Reshaping a minibinder against a DUF6968 protein

The binder covered a mixed surface on a DUF6968 domain-containing protein from Pseudomonadota: a largely hydrophobic helix face, neighbouring strands bearing arginines, and the loops around them.

Target: MLKINEIDIVVASREFEFRLEDGSTETYSVRVGMPYERDDGFDWCCPYELGTASSRRLRCAFGIDSIQALELAMKIIKVEIEIWERYRLDENTLKT

Starting binder, 91 residues: DLLELFAKAAVELIAKKFDEKIARAFLELVKKSGVESLDEIEDYAIAVVREYARKEGKYDAANEFSVILSELYEIYKNGKKDEILELVRKQ

A model of the two together, with the target as the first chain:
């Protein structure tokens, strides 16, 4: 329903490299897009994208204005990184 | 079944954070649509809650829900059923 295809303008990004259990290296990346007003005029979307190449999520954080939408996107990103790091750091890390 | 468990967790979170009418609307959407992934369940939960937030001016509550649901999604995707149940209880 509220899907987006891609981020037009990236305003912030971060990458983490990590090692899989088979010894290979993979990248977890985060991209935050420019907030925009939704076509229906009711609220705003701040697009964000995160994950690895095999498991990426591209989603929309909503708010009554661009600041609130951006704020929600940053909160979600923080939580998702914390959880991803928790499960990734169980046994091994490439860069800690 | 992991999908059913996540859907139930989402129903309970919606009922707790908002009300049972909204939780039933989410459940009916899931049943009608025949979801097959955690992503679809999360999408429908957020859509229902966003619509409520629009009507009631409650974007702060919808935002809190979205953060918690994203946390649940990642926990379910990566792993531990006991941890998921504990998170829901803390809300």
């Amino acid at each position: 329903m509220l899907k987006i295809n891609e981020i037009d303008i990236v305003v912030a990004s971060r990458e983490f490299e990590f090692r899989l259990e088979d010894g290979s290296t993979e990248t977890y990346s985060v991209r935050v897009g420019m907030p925009y007003e939704r076509d229906d005029g009711f609220d705003w979307c701040c697009p964000y994208e995160l994950g690895t190449a095999s498991s990426r999520r591209l989603r929309c954080a909503f708010g009554i204005d661009s600041i609130q939408a951006l704020e929600l996107a940053m909160k979600i990103i923080k939580v998702e990184i914390e959880i991803w790091e928790r499960y990734r750091l169980d046994e091994n890390t490439l860069k800690t | 079944d992991l999908l059913e468990l996540f859907a139930k967790a989402a129903v309970e979170l919606i009922a707790k954070k908002f009300d049972e009418k909204i939780a039933r609307a989410f459940l009916e959407l899931v049943k009608k649509s025949g979801v097959e992934s955690l992503d679809e369940i999360e999408d429908y939960a957020i859509a229902v809650v966003r619509e409520y937030a629009r009507k009631e001016g409650k974007y702060d509550a919808a935002n809190e829900f979205s953060v918690i649901l994203s946390e649940l999604y990642e926990i379910y995707k990566n792993g531990k059923k006991d941890e998921i149940l504990e998170l829901v209880r803390k809300q």

At the start, the binder's third helix lay against the target's Arg57, Arg59 and Phe62, while its fourth ran along the target's Leu72, Val79 and Ile83. Each design added swaps to the best one so far, called the parent. All structures and binding outcomes here are predictions, with no experimental measurements behind them.

Design 1. The swap was Val67→Ala in helix 4, and the predicted hold on the target was looser. Valine had grazed the target's Leu72, Lys75, Ile76 and Val79. Alanine met the target's Glu80 instead as the binder shifted, suggesting that even light hydrophobic contact had helped seat the helix.

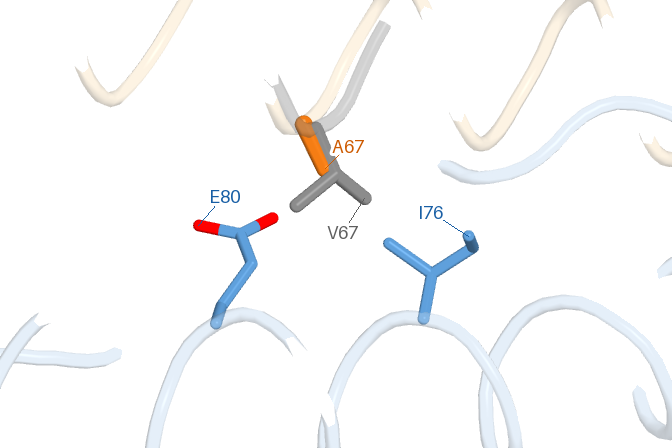
Val67→Ala near the target's Ile76 and Glu80, with the old binder laid onto the new pose; old side chains are gray, new ones orange and target residues blue. Each close-up shows one of several predicted models, with close polar atoms joined by dashes; the text counts only contacts that most of the models share.

Design 2. With Arg50→Gln in helix 3 and Ser70→Ala and Glu71→Asp in helix 4, the binder was predicted to bind worse. Neutral glutamine still touched the target's Phe62 but gave up the salt bridge to its Asp43. Residue 71 lost the target's Val79, and the pose moved. No single swap could be blamed.

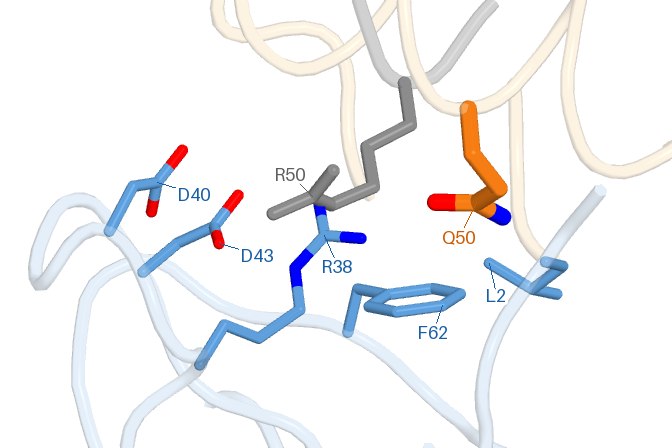
Arg50→Gln with the target's Arg38, Asp40, Asp43 and Phe62.

Design 3. Glu42→Asp, Asn63→Asp and Glu83→Gln, in helices 3, 4 and 5, shifted predicted binding sharply for the worse. Glu42 had formed salt bridges with the target's Arg57 and Arg59, and Glu83 with its Arg86. Asn63 had rested on the target's Leu72, an unlikely partner for a charge. No reliable pose emerged to show what replaced these contacts.

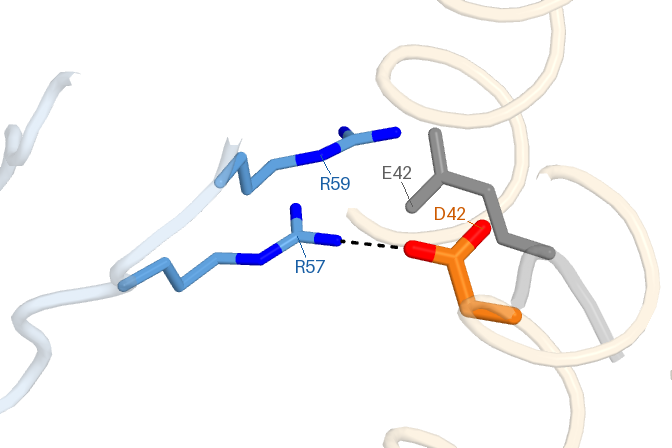
Glu42→Asp with the target's Arg57 and Arg59.

Design 4. Asp43→Leu in helix 3, with Glu71→Lys and Lys77→Glu in helix 4, amounted to a large downgrade in modelled binding. Leucine lay against the target's Met1 and Arg59 but could not keep aspartate's salt bridge to that arginine. Glu77 lost the hydrogen bond to the target's Ser55, while Lys71 retained the old hydrophobic contacts.

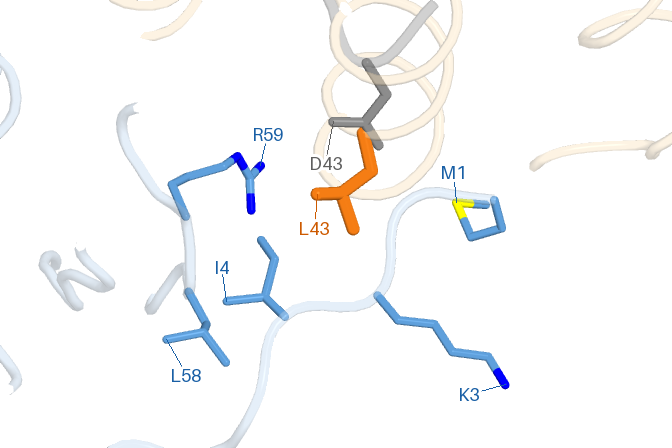
Asp43→Leu with the target's Met1, Ile4 and Arg59.

Design 5. For Asn63→Leu, Lys77→Gly and Glu83→Arg, the computed verdict was strongly unfavorable. The binder found no dependable pose, so explanations remained guesses. Glycine can weaken a helix, and arginine brought positive charge to a position that had paired with the target's Arg86.

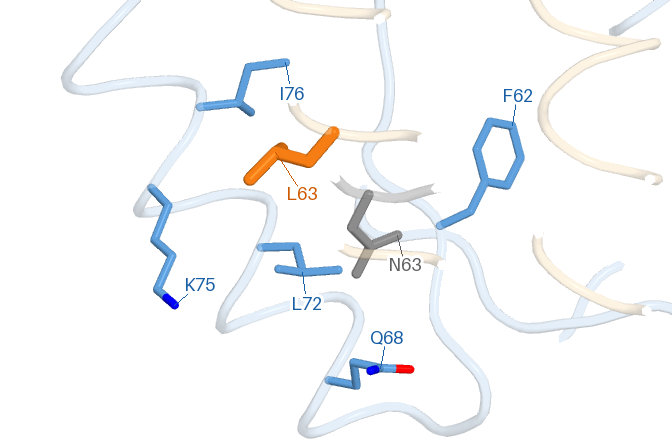
Asn63→Leu with the target's Phe62, Gln68, Leu72 and Ile76.

Design 6. With Glu42→Ala alone, predicted affinity roughly matched the parent's. The salt bridges to the target's Arg57 and Arg59 vanished, and the binder slid so that alanine met the target's Met1. New hydrogen bonds to the backbone of the target's Met1 and Leu2 may have compensated. The starting binder remained the parent.

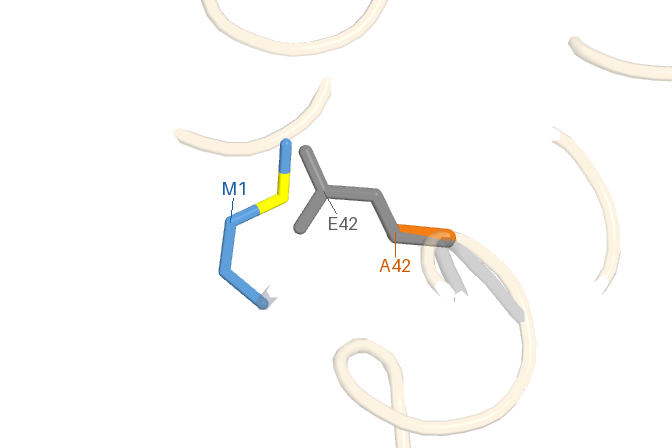
Glu42→Ala near the target's Met1, with the old binder laid onto the new pose.

Design 7. Glu83→Asp, on its own in helix 5, loosened the predicted hold. Glutamate had reached the target's Arg86 and hydrogen-bonded to its Tyr87. Aspartate carried the same charge but made no lasting contact, probably because it was one carbon shorter.

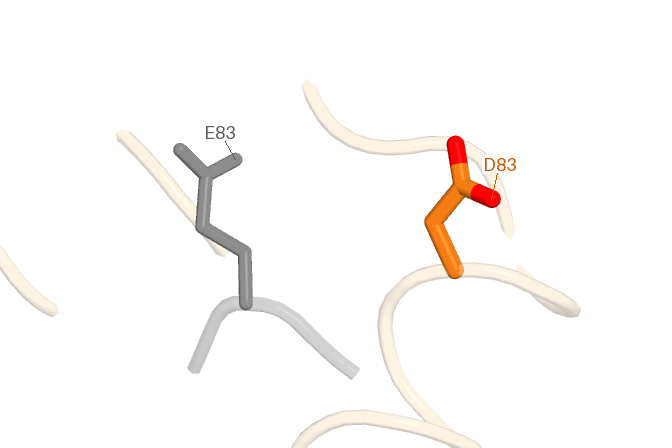
Glu83→Asp, with the old binder laid onto the new pose and no target residue near enough to draw.

Design 8. With Glu42→Met, Tyr59→Arg and Asn63→Tyr in place, the binder was expected to bind worse. Methionine touched the target's Arg59 without a salt bridge. The binder's new Arg59 turned to the target's Phe42, while Tyr63 took over the old tyrosine's hydrogen bond to the target's Asp43. Rebuilding that contact from another position apparently did not offset the combined changes.

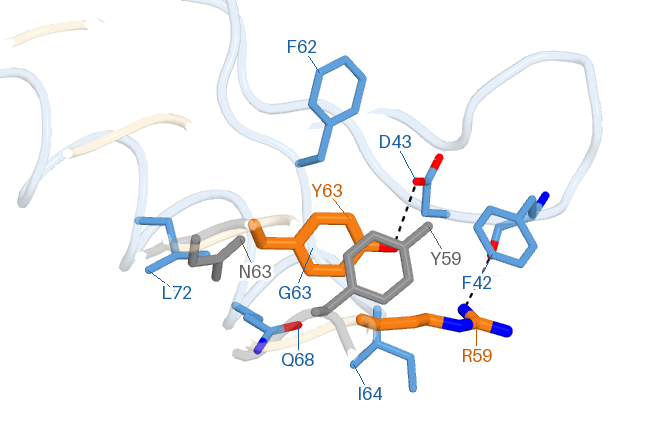
Asn63→Tyr and Tyr59→Arg with the target's Phe42, Asp43, Phe62 and Leu72.

Design 9. Ile46→Val and Arg54→Trp in helix 3, plus Tyr59→Val in helix 4, moved modelled binding far in the unfavorable direction. The originals had covered the target's Phe62, Phe42 and the stretch around Gly63 and Ile64. No trustworthy pose resulted, but two smaller side chains and a bulky tryptophan may have spoiled that fit.

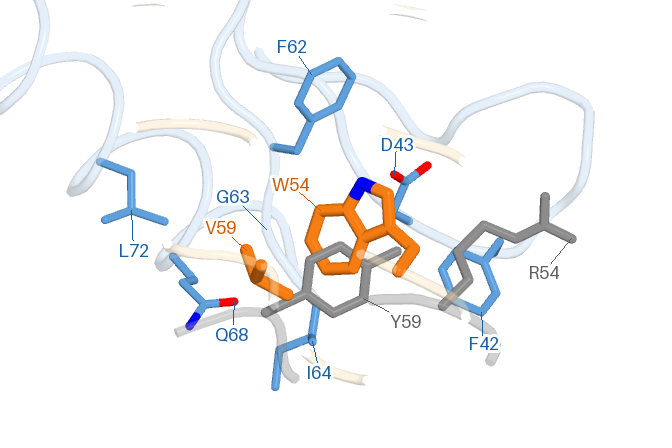
Arg54→Trp and Tyr59→Val with the target's Phe42, Asp43, Gly63 and Ile64.

Design 10. Val67→Gly was a large downgrade to predicted binding, with no reliable pose. Glycine offered no side chain to the target's Leu72, Ile76 and Val79, and may also have softened helix 4. Together with the alanine result, this suggested that the position needed some hydrophobic bulk.

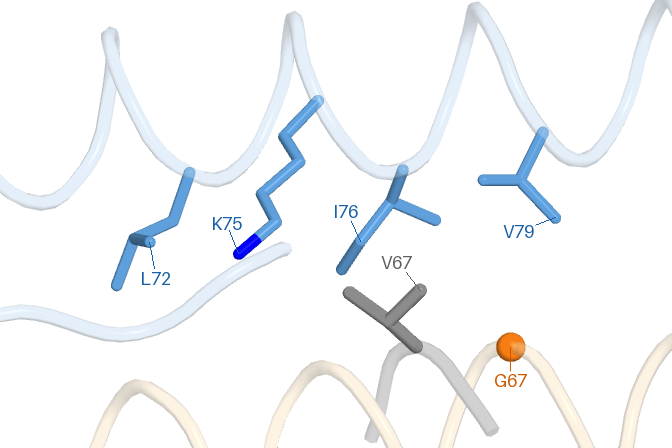
Val67→Gly with the target's Leu72, Lys75, Ile76 and Val79.

Design 11. For Asn63→Ala alone, the computed call was favorable. Asparagine had touched the target's Leu72; alanine reached its Ile76 too, as did the binder's Val67. A small, nonpolar, helix-friendly residue probably let the two helices settle together, even though the binder's Asp60 lost its hydrogen bond to the target's Gln68. This design became the parent.

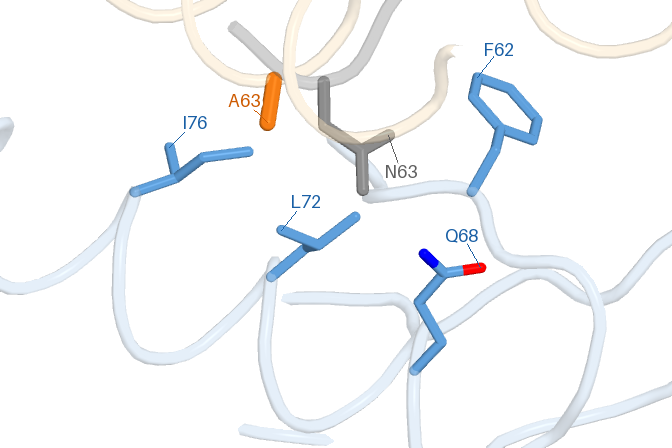
Asn63→Ala with the target's Phe62, Gln68, Leu72 and Ile76.

Design 12. With Glu74→Arg in helix 4 and Glu83→Leu and Leu87→Phe in helix 5, predicted affinity rose. Arginine kept glutamate's packing against the target's Ile83 and Tyr87 and added a salt bridge to its Glu91. Neither helix 5 position made steady contact before or after, Glu83 having already let go in the parent. The bridge was a plausible but untested cause, and all three swaps were carried forward.

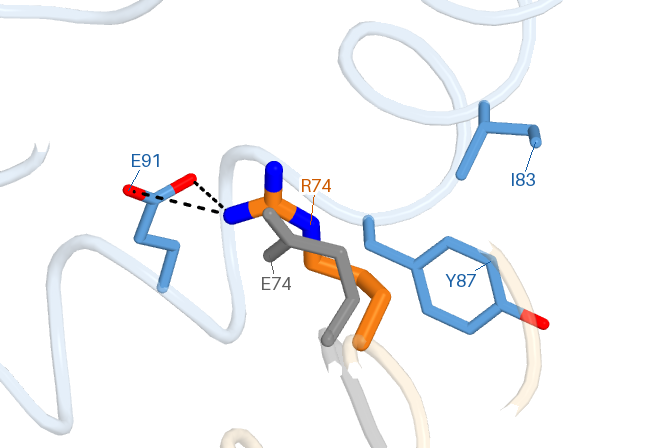
Glu74→Arg with the target's Ile83, Tyr87 and Glu91.

Design 13. Asn78→His in helix 4 left the predicted hold about as tight as before. Asparagine had hydrogen-bonded to the backbone of the target's Tyr87, whereas histidine bonded to its Glu91. One polar contact seemed to stand in for another, and the parent kept Asn78.

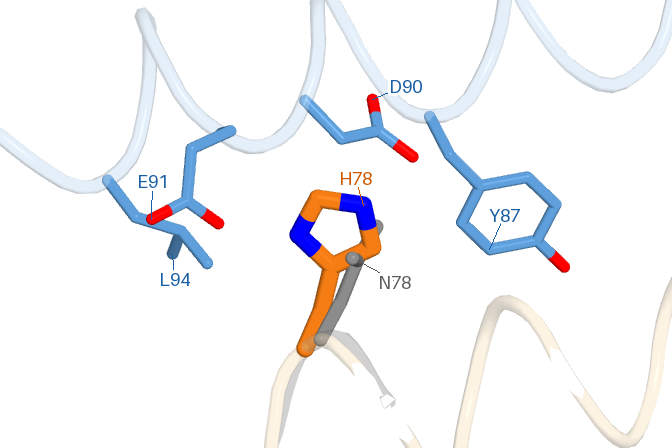
Asn78→His with the target's Tyr87, Asp90, Glu91 and Leu94.

Design 14. With Glu40→Leu and Ala47→Glu in helix 3 and Glu71→Ser in helix 4, the binder was predicted to bind better. Leucine settled against the target's Met1, a natural hydrophobic partner that glutamate had only brushed. Glu47 made marginal contact. Serine stayed on the target's Ile83 but surrendered the polar links to its Arg86 and Tyr87. Meanwhile the binder's Ser70 and Arg74 gained hydrogen bonds to the target's Arg57 and Ser55 backbone, respectively. The three swaps entered the parent together, their separate effects unknown.

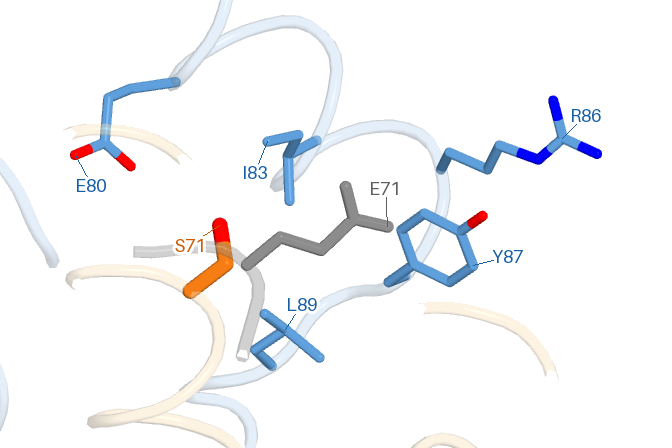
Glu71→Ser with the target's Ile83, Arg86 and Tyr87.

Design 15. Gln91→His, at the binder's C-terminus, shifted predicted binding steeply downward. Neither residue held a steady target contact, so local chemistry did not explain the result. Elsewhere, the binder's Arg74 lost its bond to the target's Ser55 backbone, and its Lys80 left the target's Leu89.

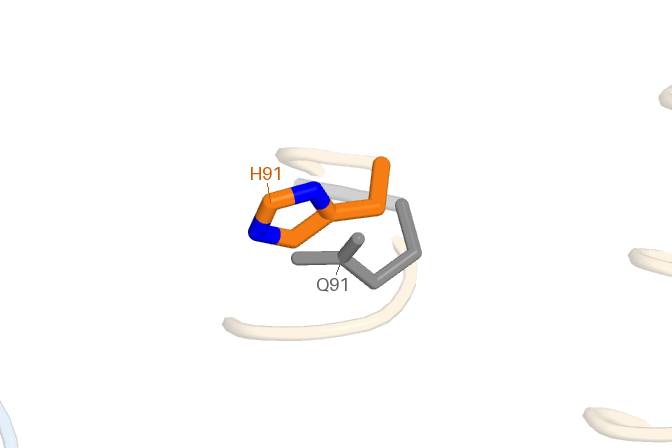
Gln91→His, with no target residue near enough to draw.

Design 16. Leu40→Glu, Glu64→Thr and Gln91→His made a large downgrade in modelled binding. Position 40 returned to brushing the target's Met1, and Thr64, in helix 4, only grazed its Lys75. Since His91 alone had been very costly, this result could not establish the value of Leu40.

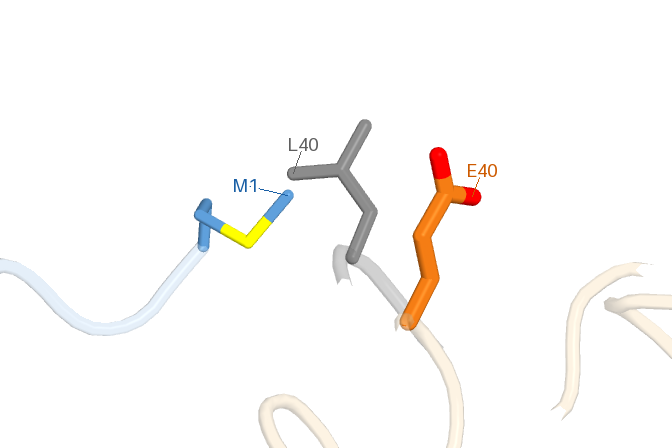
Leu40→Glu with the target's Met1.

Design 17. The computed call on Asp60→Glu in helix 4 was strongly unfavorable. Both acids only skimmed the target's Leu72, leaving no clear local explanation. Farther away, the binder's Ile46 lost the target's Phe62, and its Arg74 lost the target's Ser55 and Arg57, hinting at a wider disturbance.

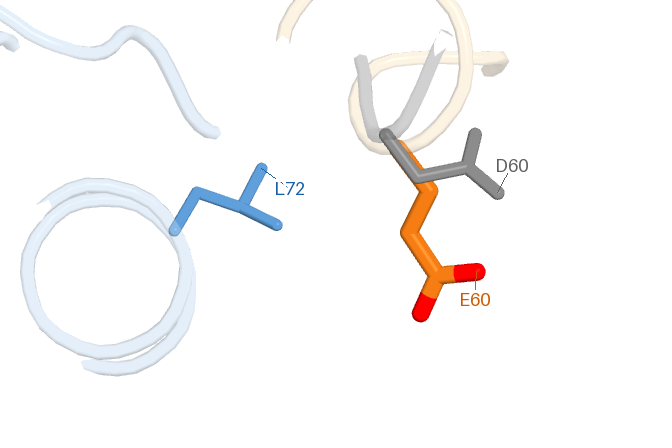
Asp60→Glu with the target's Leu72.

Design 18. With Ala25→Lys in helix 2, Asp60→Glu and Glu64→Thr, predicted affinity fell, though less than with Glu60 alone. Glu60 now lay against the target's Leu72 and formed a salt bridge with its Lys75, which may have softened the loss. The other two positions made no steady contact, and the binder's Arg74 again lost the target's Ser55 and Arg57.

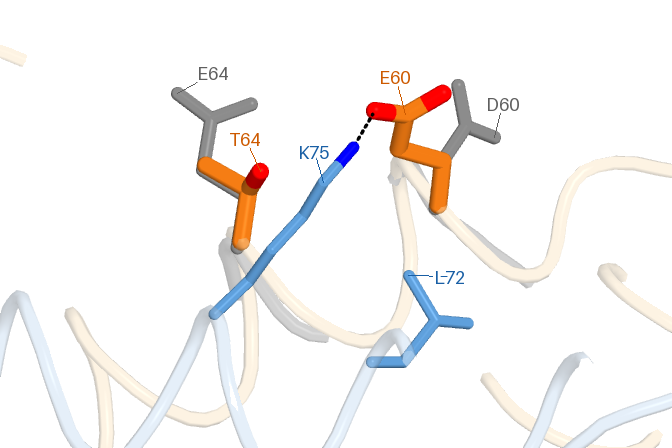
Asp60→Glu and Glu64→Thr with the target's Leu72 and Lys75.

Design 14 was the best overall, with a confidently modelled interface and far better predicted binding than the start. It carried Glu40→Leu, Ala47→Glu, Asn63→Ala, Glu71→Ser, Glu74→Arg, Glu83→Leu and Leu87→Phe.

Final binder: DLLELFAKAAVELIAKKFDEKIARAFLELVKKSGVESLDLIEDYAIEVVREYARKEGKYDAAAEFSVILSSLYRIYKNGKKDLILEFVRKQ

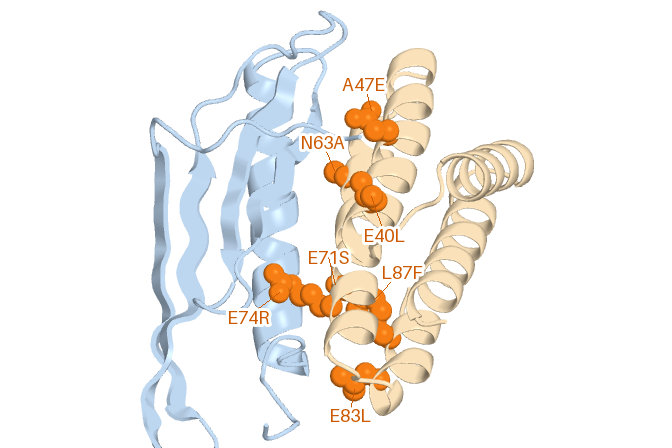
The final complex, with the target pale blue, the binder pale orange and side chains that differ from the start as orange spheres.

Against this target, the predictions favor a small nonpolar residue at binder position 63 and valine's bulk at 67, together covering the target's Leu72, Ile76 and Val79. These preferences rested on single swaps. The best model also placed binder Ile46, Arg50 and Tyr59 around the target's Phe62, with the latter two making polar links to its Asp43. Binder Glu42 paired with the target's Arg57 and Arg59, although alanine was tolerated there early on.

With less certainty, because they arrived in groups, the predictions favor hydrophobic binder residues at the edges: Leu40 on the target's Met1, and Leu83 and Phe87 on its Tyr87, contacts the latter pair showed in the final model. The same caution applies to binder Ser71 beside the target's Ile83, and to the long Arg74 reaching the backbone of the target's Leu50 and Ser55. On the binder, the predictions argue against shrinking Val67 or shortening an acid that must reach a target arginine, as at position 83. They also disfavor Glu60 and His91, whose costs the contacts left largely unexplained.